The target is a histidine kinase from Chitinophagaceae, possibly a single domain of it: MINGPIVIIDDDKDDQEIYAEAIKAIGFTNDIHFFNGGKEALDYLNTTEEQPFILLSDINMPGMTGLELKKSIEDDPYLKAKGIPFVFISTNATKVSVRHAYALSVQGYFQKPDNMEEIKEMLQTLFSYWTRCKHINST

The starting binder is a 117-residue nanobody: QWQLVESGGGLVQAGGSLRLSCTASGFTVSDFRMGWYRQTAGNEREWVAFIFRSGGARYADSVKGRFTISRDNAKNTVYLQMNSLKPEDTAVYYCAAVKDGPDPLSWGQGTPVTVSS

The predicted pose of the binder on its target:
């Protein structure tokens, strides 16, 4: 198991609870940090000594969007150097939004599933991939 | 029982300097990530500077190069040296201690800083 918190940026409290439940159900015991928007997540990243395992972000959020959050990380040499996998989970992917995301070098972009079993499958696929990769916390 | 007491605030002309102090009692500052936040009326608190348990420091873009955070473990105190002050630095400055996770465990009462043009 790779250490470090799972960071989830999503302004919907029901989604937050569903993701927490799914992560526990697939056997991951990492701390989970929830943020309602990009600004709060960015403030955490700037003030933490923790090395997150992964960032999971919605795109469409009030205030700082997920794309703006990712751009802020890319533009800050300190935050960029942390090497945290960044993945979008979005309800309405468009070709434009997908192009923008990958231009910012995200590690993935998922359509947000609408049921618990698909959420578990998505998270299992994603976390298993990174568990097999070299990661800052596993090297 | 756990306390953070800020001091050093006041009125200063633009371009001037102030040194804020934050003294902890009931816990050891080197066991925590220690930080300064500031708040203007009608706005949320924003982080300004953090010093990590390792001694490394991070600064908000608006203060980089002008502010320096430091720690004196013997005095159980964290400092914020504020140079080249601007009117937009006017705020109440708060010290915070954070152990694990994103949320501070303890806040000070705040020390007001006013920078006149």
């Amino acid at each position: 198991m790779i250490n470090g918190p799972i960071v989830i940026i999503d302004d919907d409290k029901d989604d937050q609870e569903i993701y927490a439940e799914a992560i526990k159900a697939i056997g991951f015991t990492n701390d989970i940090h929830f943020f309602n928007g990009g600004k709060e997540a960015l403030d955490y990243l700037n003030t933490t000594e923790e090395q997150p395992f992964i960032l999971l972000s919605d795109i469409n959020m009030p205030g700082m969007t997920g794309l703006e959050l990712k751009k802020s990380i890319e533009d800050d040499p300190y935050l960029k150097a942390k090497g945290i996998p960044f993945v979008f989970i979005s309800t309405n992917a468009t070709k434009v939004s997908v192009r923008h995301a990958y231009a910012l070098s995200v590690q993935g972009y998922f359509q947000k599933p609408d049921n618990m079993e698909e959420i578990k499958e998505m998270l299992q696929t994603l976390f298993s991939y990174w568990t097999r990769c070299k990661h800052i916390n596993s090297t | 029982q756990w306390q953070l007491v800020e001091s050093g605030g006041g009125l200063v002309q633009a371009g001037g300097s102030l040194r804020l102090s934050c003294t902890a009692s009931g816990f050891t500052v080197s066991d925590f990530r220690m930080g300064w936040y500031r708040q203007t009326a009608g706005n949320e608190r924003e982080w300004v500077a953090f010093i990590f348990r390792s001694g490394g420091a991070r600064y908000a873009d608006s203060v980089k190069g002008r502010f320096t955070i430091s720690r004196d473990n013997a005095k159980n105190t964290v400092y914020l040296q504020m140079n080249s002050l601007k009117p937009e630095d006017t705020a109440v400055y708060y010290c915070a201690a954070v152990k694990d996770g994103p949320d501070p465990l303890s806040w000070g009462q705040g020390t007001p800083v006013t920078v006149s043009s």

The target's site centres on a loop of Thr47, Thr48, Glu49 and Glu50. Around it lie strand residues His33 and Phe35, helix residues Glu40, Asp43, Tyr44, Asn46, Tyr78 and Leu79, and Asp76 in another loop. Numbering is sequential along each chain, not by an antibody scheme. All structures and binding outcomes here are computed, not measured. Each variant is made from, and compared with, the best design so far, called the working design.

What does p.Phe52Leu do in CDR2, where the binder's phenylalanine rests against the target's Thr47, Thr48 and Glu49?

Result: The modelled interface deteriorates sharply, and no reliable pose emerges. Leucine probably cannot replace the flat ring against this loop.

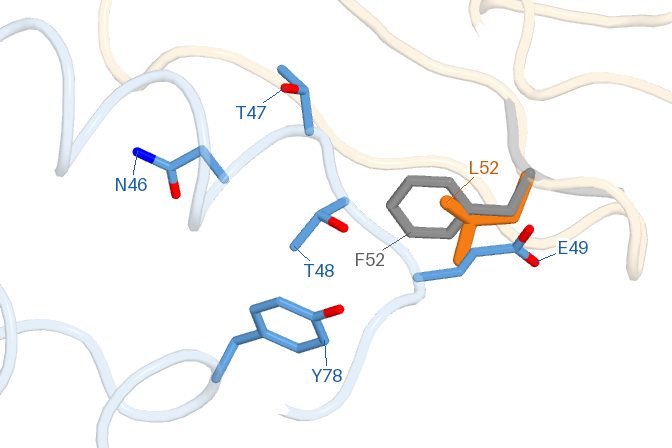
The edit p.Phe52Leu laid onto the earlier pose, with the old side chain gray, the new one orange and target residues, including Thr47, Thr48 and Glu49, blue. These views use one predicted model apiece and draw its polar contacts as dashes; some don't hold up in repeat predictions, and the text doesn't count them.

The binder's Phe50, also in CDR2, lies against target Thr47. What follows from p.Phe50Tyr?

Result: There is a large deterioration, and the binder cannot be placed with confidence. The added hydroxyl may lack room or a partner.

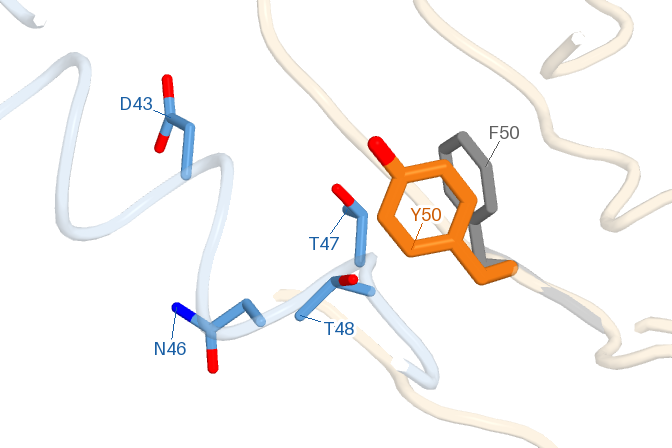
The edit p.Phe50Tyr laid onto the earlier pose, near target Asp43, Asn46, Thr47 and Thr48.

How about p.Phe50His, at that same Thr47 contact, with p.Gly101Asp in CDR3, where glycine grazes target His33, Tyr44 and Glu50?

Result: The modelled interface deteriorates greatly, leaving no dependable pose. Histidine may be too polar, or aspartate may repel Glu50, but the effects cannot be separated.

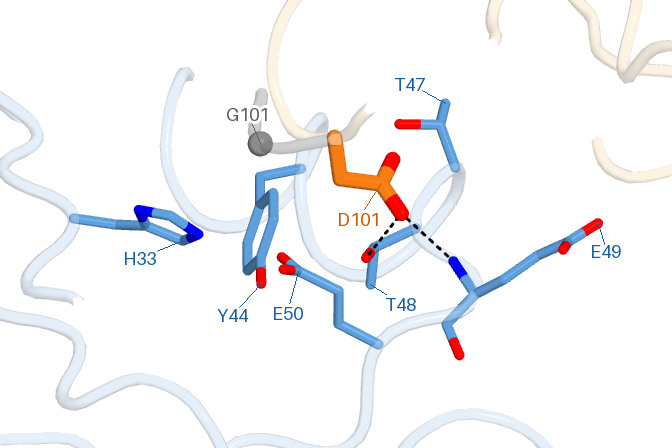
The edit p.Gly101Asp, with target His33, Tyr44 and the loop from Thr47 to Glu50.

In CDR3, Pro102 sits against the target's His33, Phe35 and Tyr44. How does p.Pro102Ser fare?

Result: The modelled interface deteriorates severely, with no convincing placement. A small polar side chain probably suits these aromatic residues less than proline's ring does.

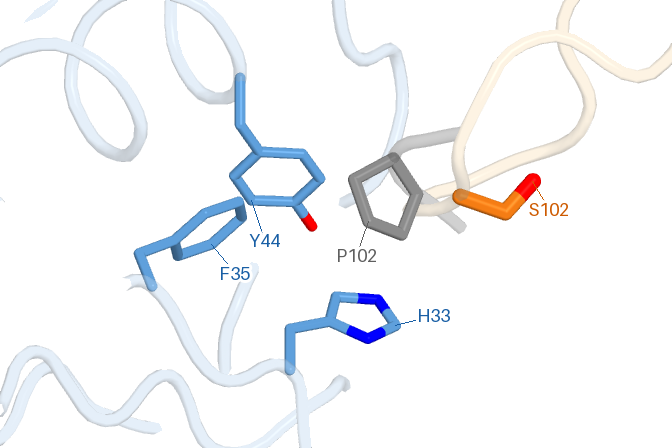
The edit p.Pro102Ser laid onto the earlier pose, beside target His33, Phe35 and Tyr44.

Val29 in CDR1 has no consistent target contact, while Ser54 in CDR2 makes a backbone hydrogen bond to target Glu49. What happens with p.Val29Ile and p.Ser54Asp together?

Result: The modelled interface improves, and both edits enter the working design. Ile29 makes no steady contact either, and Asp54 trades the hydrogen bond for a like charge near Glu49. These contacts do not explain the gain, and neither edit can be credited alone.

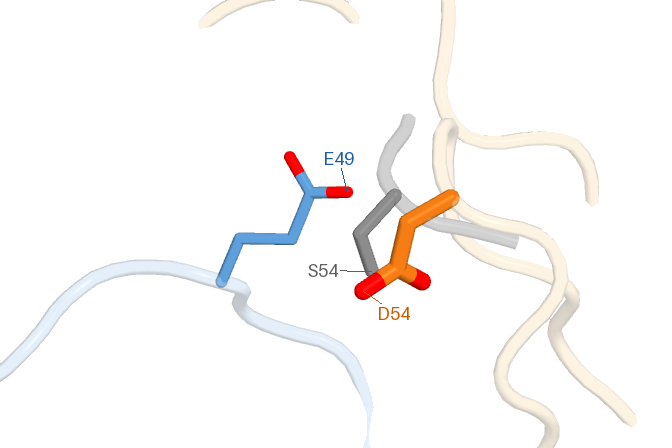
The edit p.Ser54Asp beside target Glu49.

What comes of pairing p.Phe52Gln, at the ring covering target Thr47 to Glu49, with p.Ala57Ile, at a CDR2 position without lasting contact?

Result: A steep deterioration follows, with no trustworthy pose. Losing the ring is a plausible cause, given the leucine variant, though Ile57 may contribute.

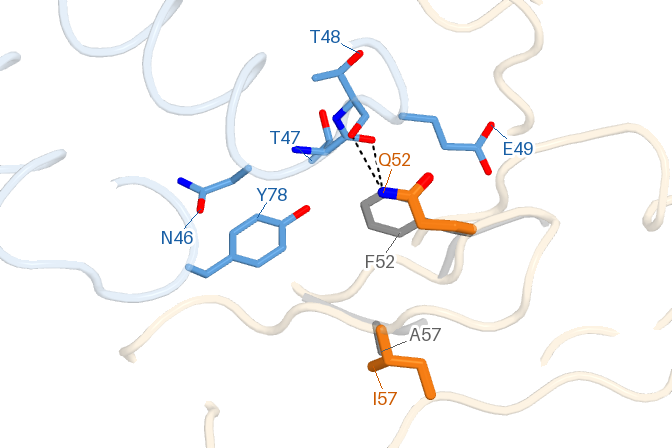
The edits p.Phe52Gln and p.Ala57Ile, with target Asn46 to Glu49 and Tyr78.

Arg53 in CDR2 holds target Glu49 by a salt bridge and a backbone hydrogen bond, and Pro102 meets the target's three aromatic residues. What do p.Arg53His and p.Pro102Leu do together?

Result: The modelled interface deteriorates. His53 keeps the backbone bond but replaces the salt bridge with a hydrogen bond, while Leu102 touches His33 and Tyr44 but misses Phe35. Either change could be responsible.

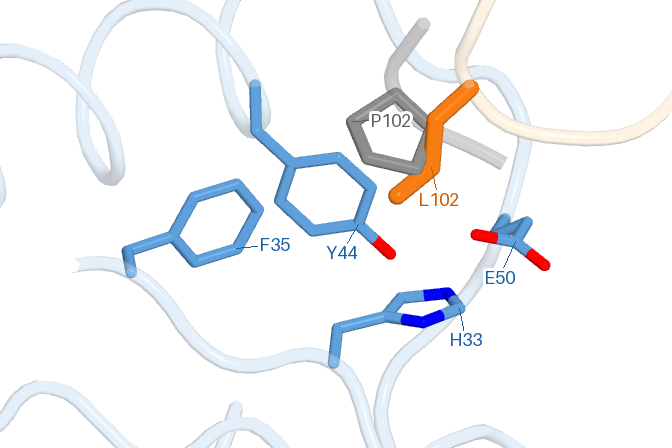
The edit p.Pro102Leu, with target His33, Phe35, Tyr44 and Glu50.

Arg33 in CDR1 hydrogen-bonds to the backbone of target Thr47 and leans on Thr48 and Glu49. What is the effect of p.Arg33Gly?

Result: The modelled interface improves, so the edit is kept. Gly33 has no steady contact, but other binder residues adjust. Phe52 exchanges Thr47 for Tyr78, Gly101 gains a backbone hydrogen bond to Glu50, and framework Trp47 loses its hydrogen bond to Asp43. The like-charge pairing of binder Asp54 with Glu49 disappears, while one appears between binder Asp100 and Glu50. Removing a long side chain may let the binder settle more favorably.

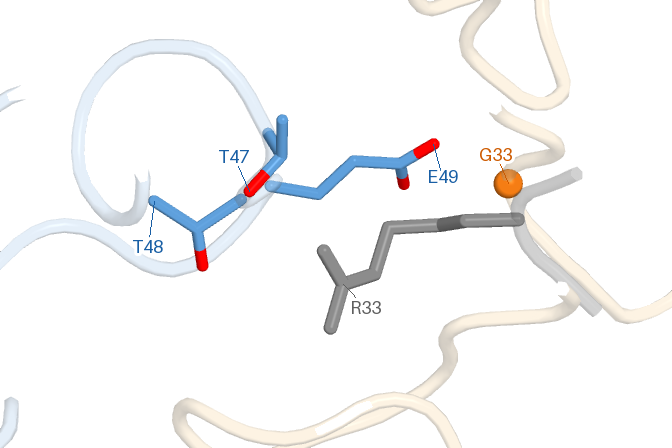
The edit p.Arg33Gly, with target Thr47, Thr48 and Glu49.

How does the design respond to p.Thr28Ala in CDR1, where threonine makes no regular contact with the target?

Result: The modelled interface is essentially unchanged, and the edit is not kept. Alanine makes no regular contact either, which probably explains why.

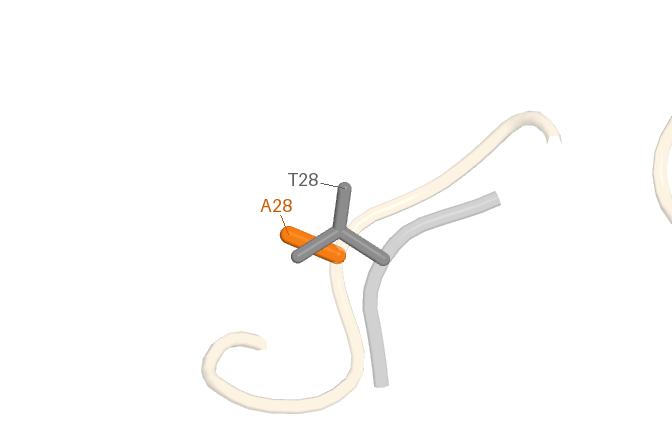
The edit p.Thr28Ala, with no target residue near enough to draw.

Binder Arg53 now rests against target Glu49, besides forming its salt bridge and backbone hydrogen bond. What does p.Arg53Tyr bring?

Result: The modelled interface holds about level, and arginine stays. Tyrosine retains the packing and backbone bond, suggesting that the salt bridge is replaceable here.

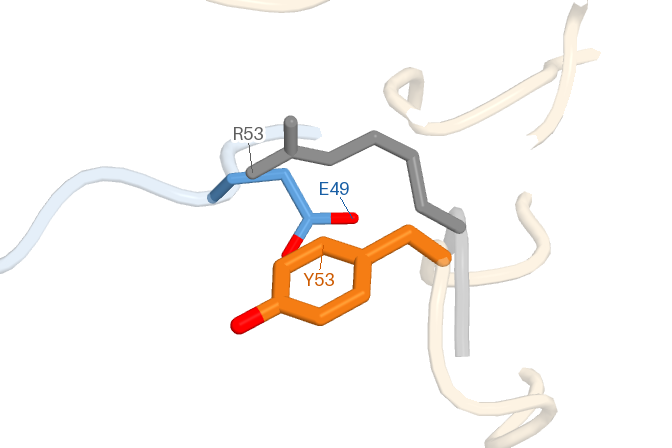
The edit p.Arg53Tyr beside target Glu49.

Val98 in CDR3 only brushes target Thr47. What happens with p.Val98Ser?

Result: The modelled interface improves, and serine joins the working design. It touches Thr47 just as lightly, so the contacts leave the gain unexplained.

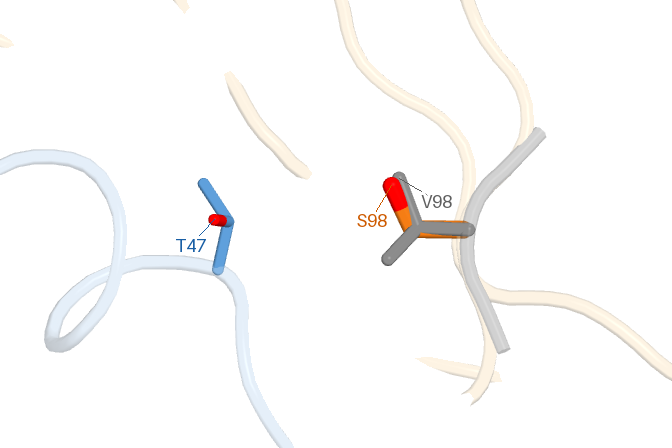
The edit p.Val98Ser beside target Thr47.

With binder Phe52 now against target Thr48, Glu49 and Tyr78, how does p.Phe52Tyr turn out?

Result: The modelled interface deteriorates sharply. Tyr52 keeps Glu49 and Tyr78 but loses Thr48, while binder Arg53 gains packing against Glu49. The hydroxyl may push the ring out of a close fit.

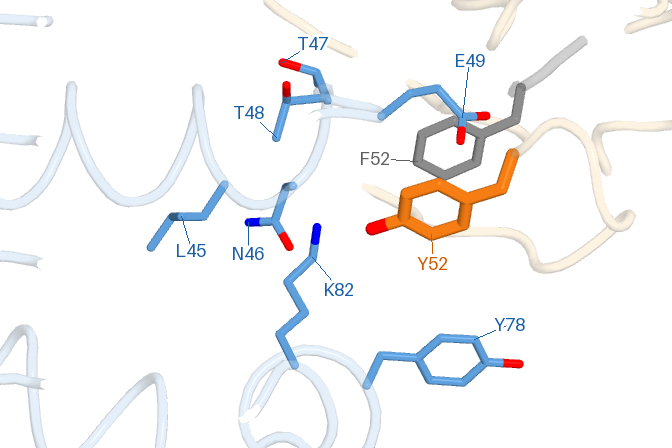
The edit p.Phe52Tyr among target residues including Thr48, Glu49, Tyr78 and Lys82.

At this stage, binder Arg53 meets target Glu49 through the salt bridge alone. What follows from p.Arg53Trp?

Result: This variant's modelled interface deteriorates. Tryptophan lies against Glu49 and makes a backbone hydrogen bond to it, and binder Phe50 gains contact with Thr48. Since tyrosine gives up the charge without evident cost in an earlier working design, bulk may be the problem.

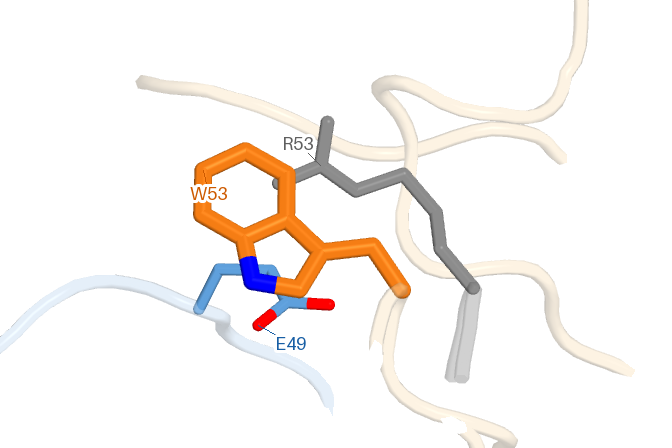
The edit p.Arg53Trp beside target Glu49.

Arg58 in CDR2 hydrogen-bonds to target Asn46, forms a salt bridge with Asp76 and lies against Tyr78. What does p.Arg58Ile do?

Result: The modelled interface deteriorates greatly, and the binder adopts a different pose, with Ile58 against target His100, Ala103 and Leu104. Arginine's polar contacts probably help anchor the original placement.

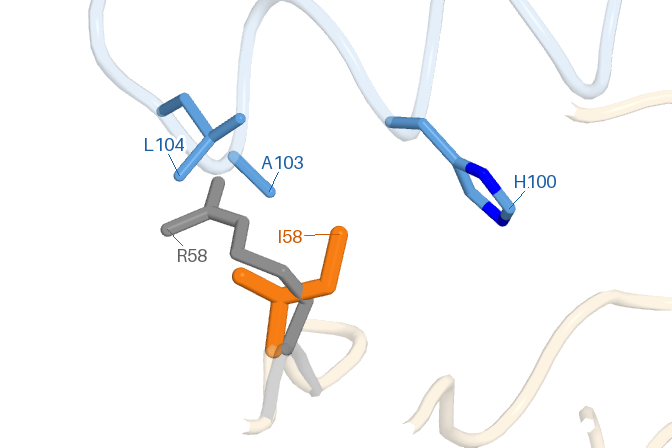
The edit p.Arg58Ile, with the earlier binder laid onto the variant's pose near target His100, Ala103 and Leu104.

How does p.Pro102Ser fare in the present working design, where proline contacts target His33 and Phe35?

Result: Once again the deterioration is large. Serine only skims His33, Tyr44 and Glu50, and binder Gly101 loses its bond to Glu50. Binder Phe52 regains Thr47, and binder Asp100 gains a backbone hydrogen bond to Thr48 and packing against Glu50. These apparently cannot replace proline's nonpolar contact and its likely stiffening of CDR3.

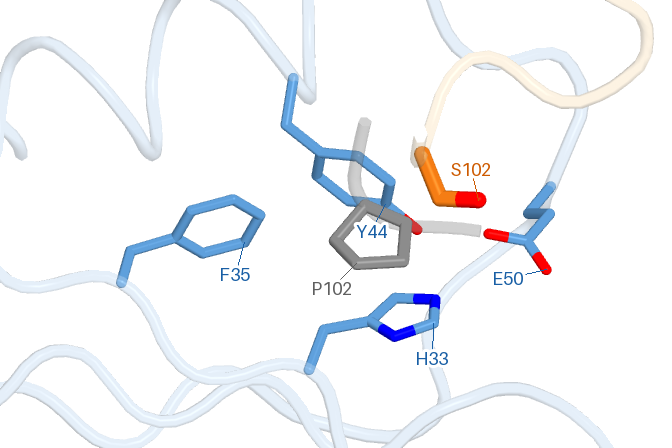
The edit p.Pro102Ser, with target His33, Phe35, Tyr44 and Glu50.

The best design overall carries p.Val29Ile, p.Arg33Gly, p.Ser54Asp and p.Val98Ser: QWQLVESGGGLVQAGGSLRLSCTASGFTISDFGMGWYRQTAGNEREWVAFIFRDGGARYADSVKGRFTISRDNAKNTVYLQMNSLKPEDTAVYYCAASKDGPDPLSWGQGTPVTVSS

Its modelled interface improves greatly on the starting one, and is predicted with moderate confidence.

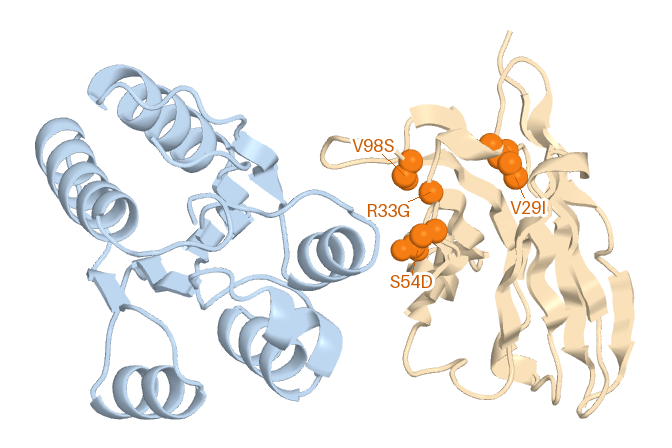
The final complex, with the target pale blue, the binder pale orange and side chains that differ from the start as orange spheres.

Against this target, the predictions favor a binder whose aromatic Trp47, Phe50 and Phe52 cover the target's surface from Asp43 to Glu49. They favor Arg58 facing target Asn46, Asp76 and Tyr78, and Pro102 against target His33 and Phe35, with neighboring Gly101 bonded through its backbone to Glu50. Binder position 53 accepts arginine or tyrosine beside Glu49. Glycine at 33 and serine at 98 do better than the larger originals, while Ile29 and Asp54 are supported only as a pair. The predictions disfavor tyrosine at 50 or 52, loss of the ring at 52, tryptophan at 53, isoleucine at 58 and serine at 102.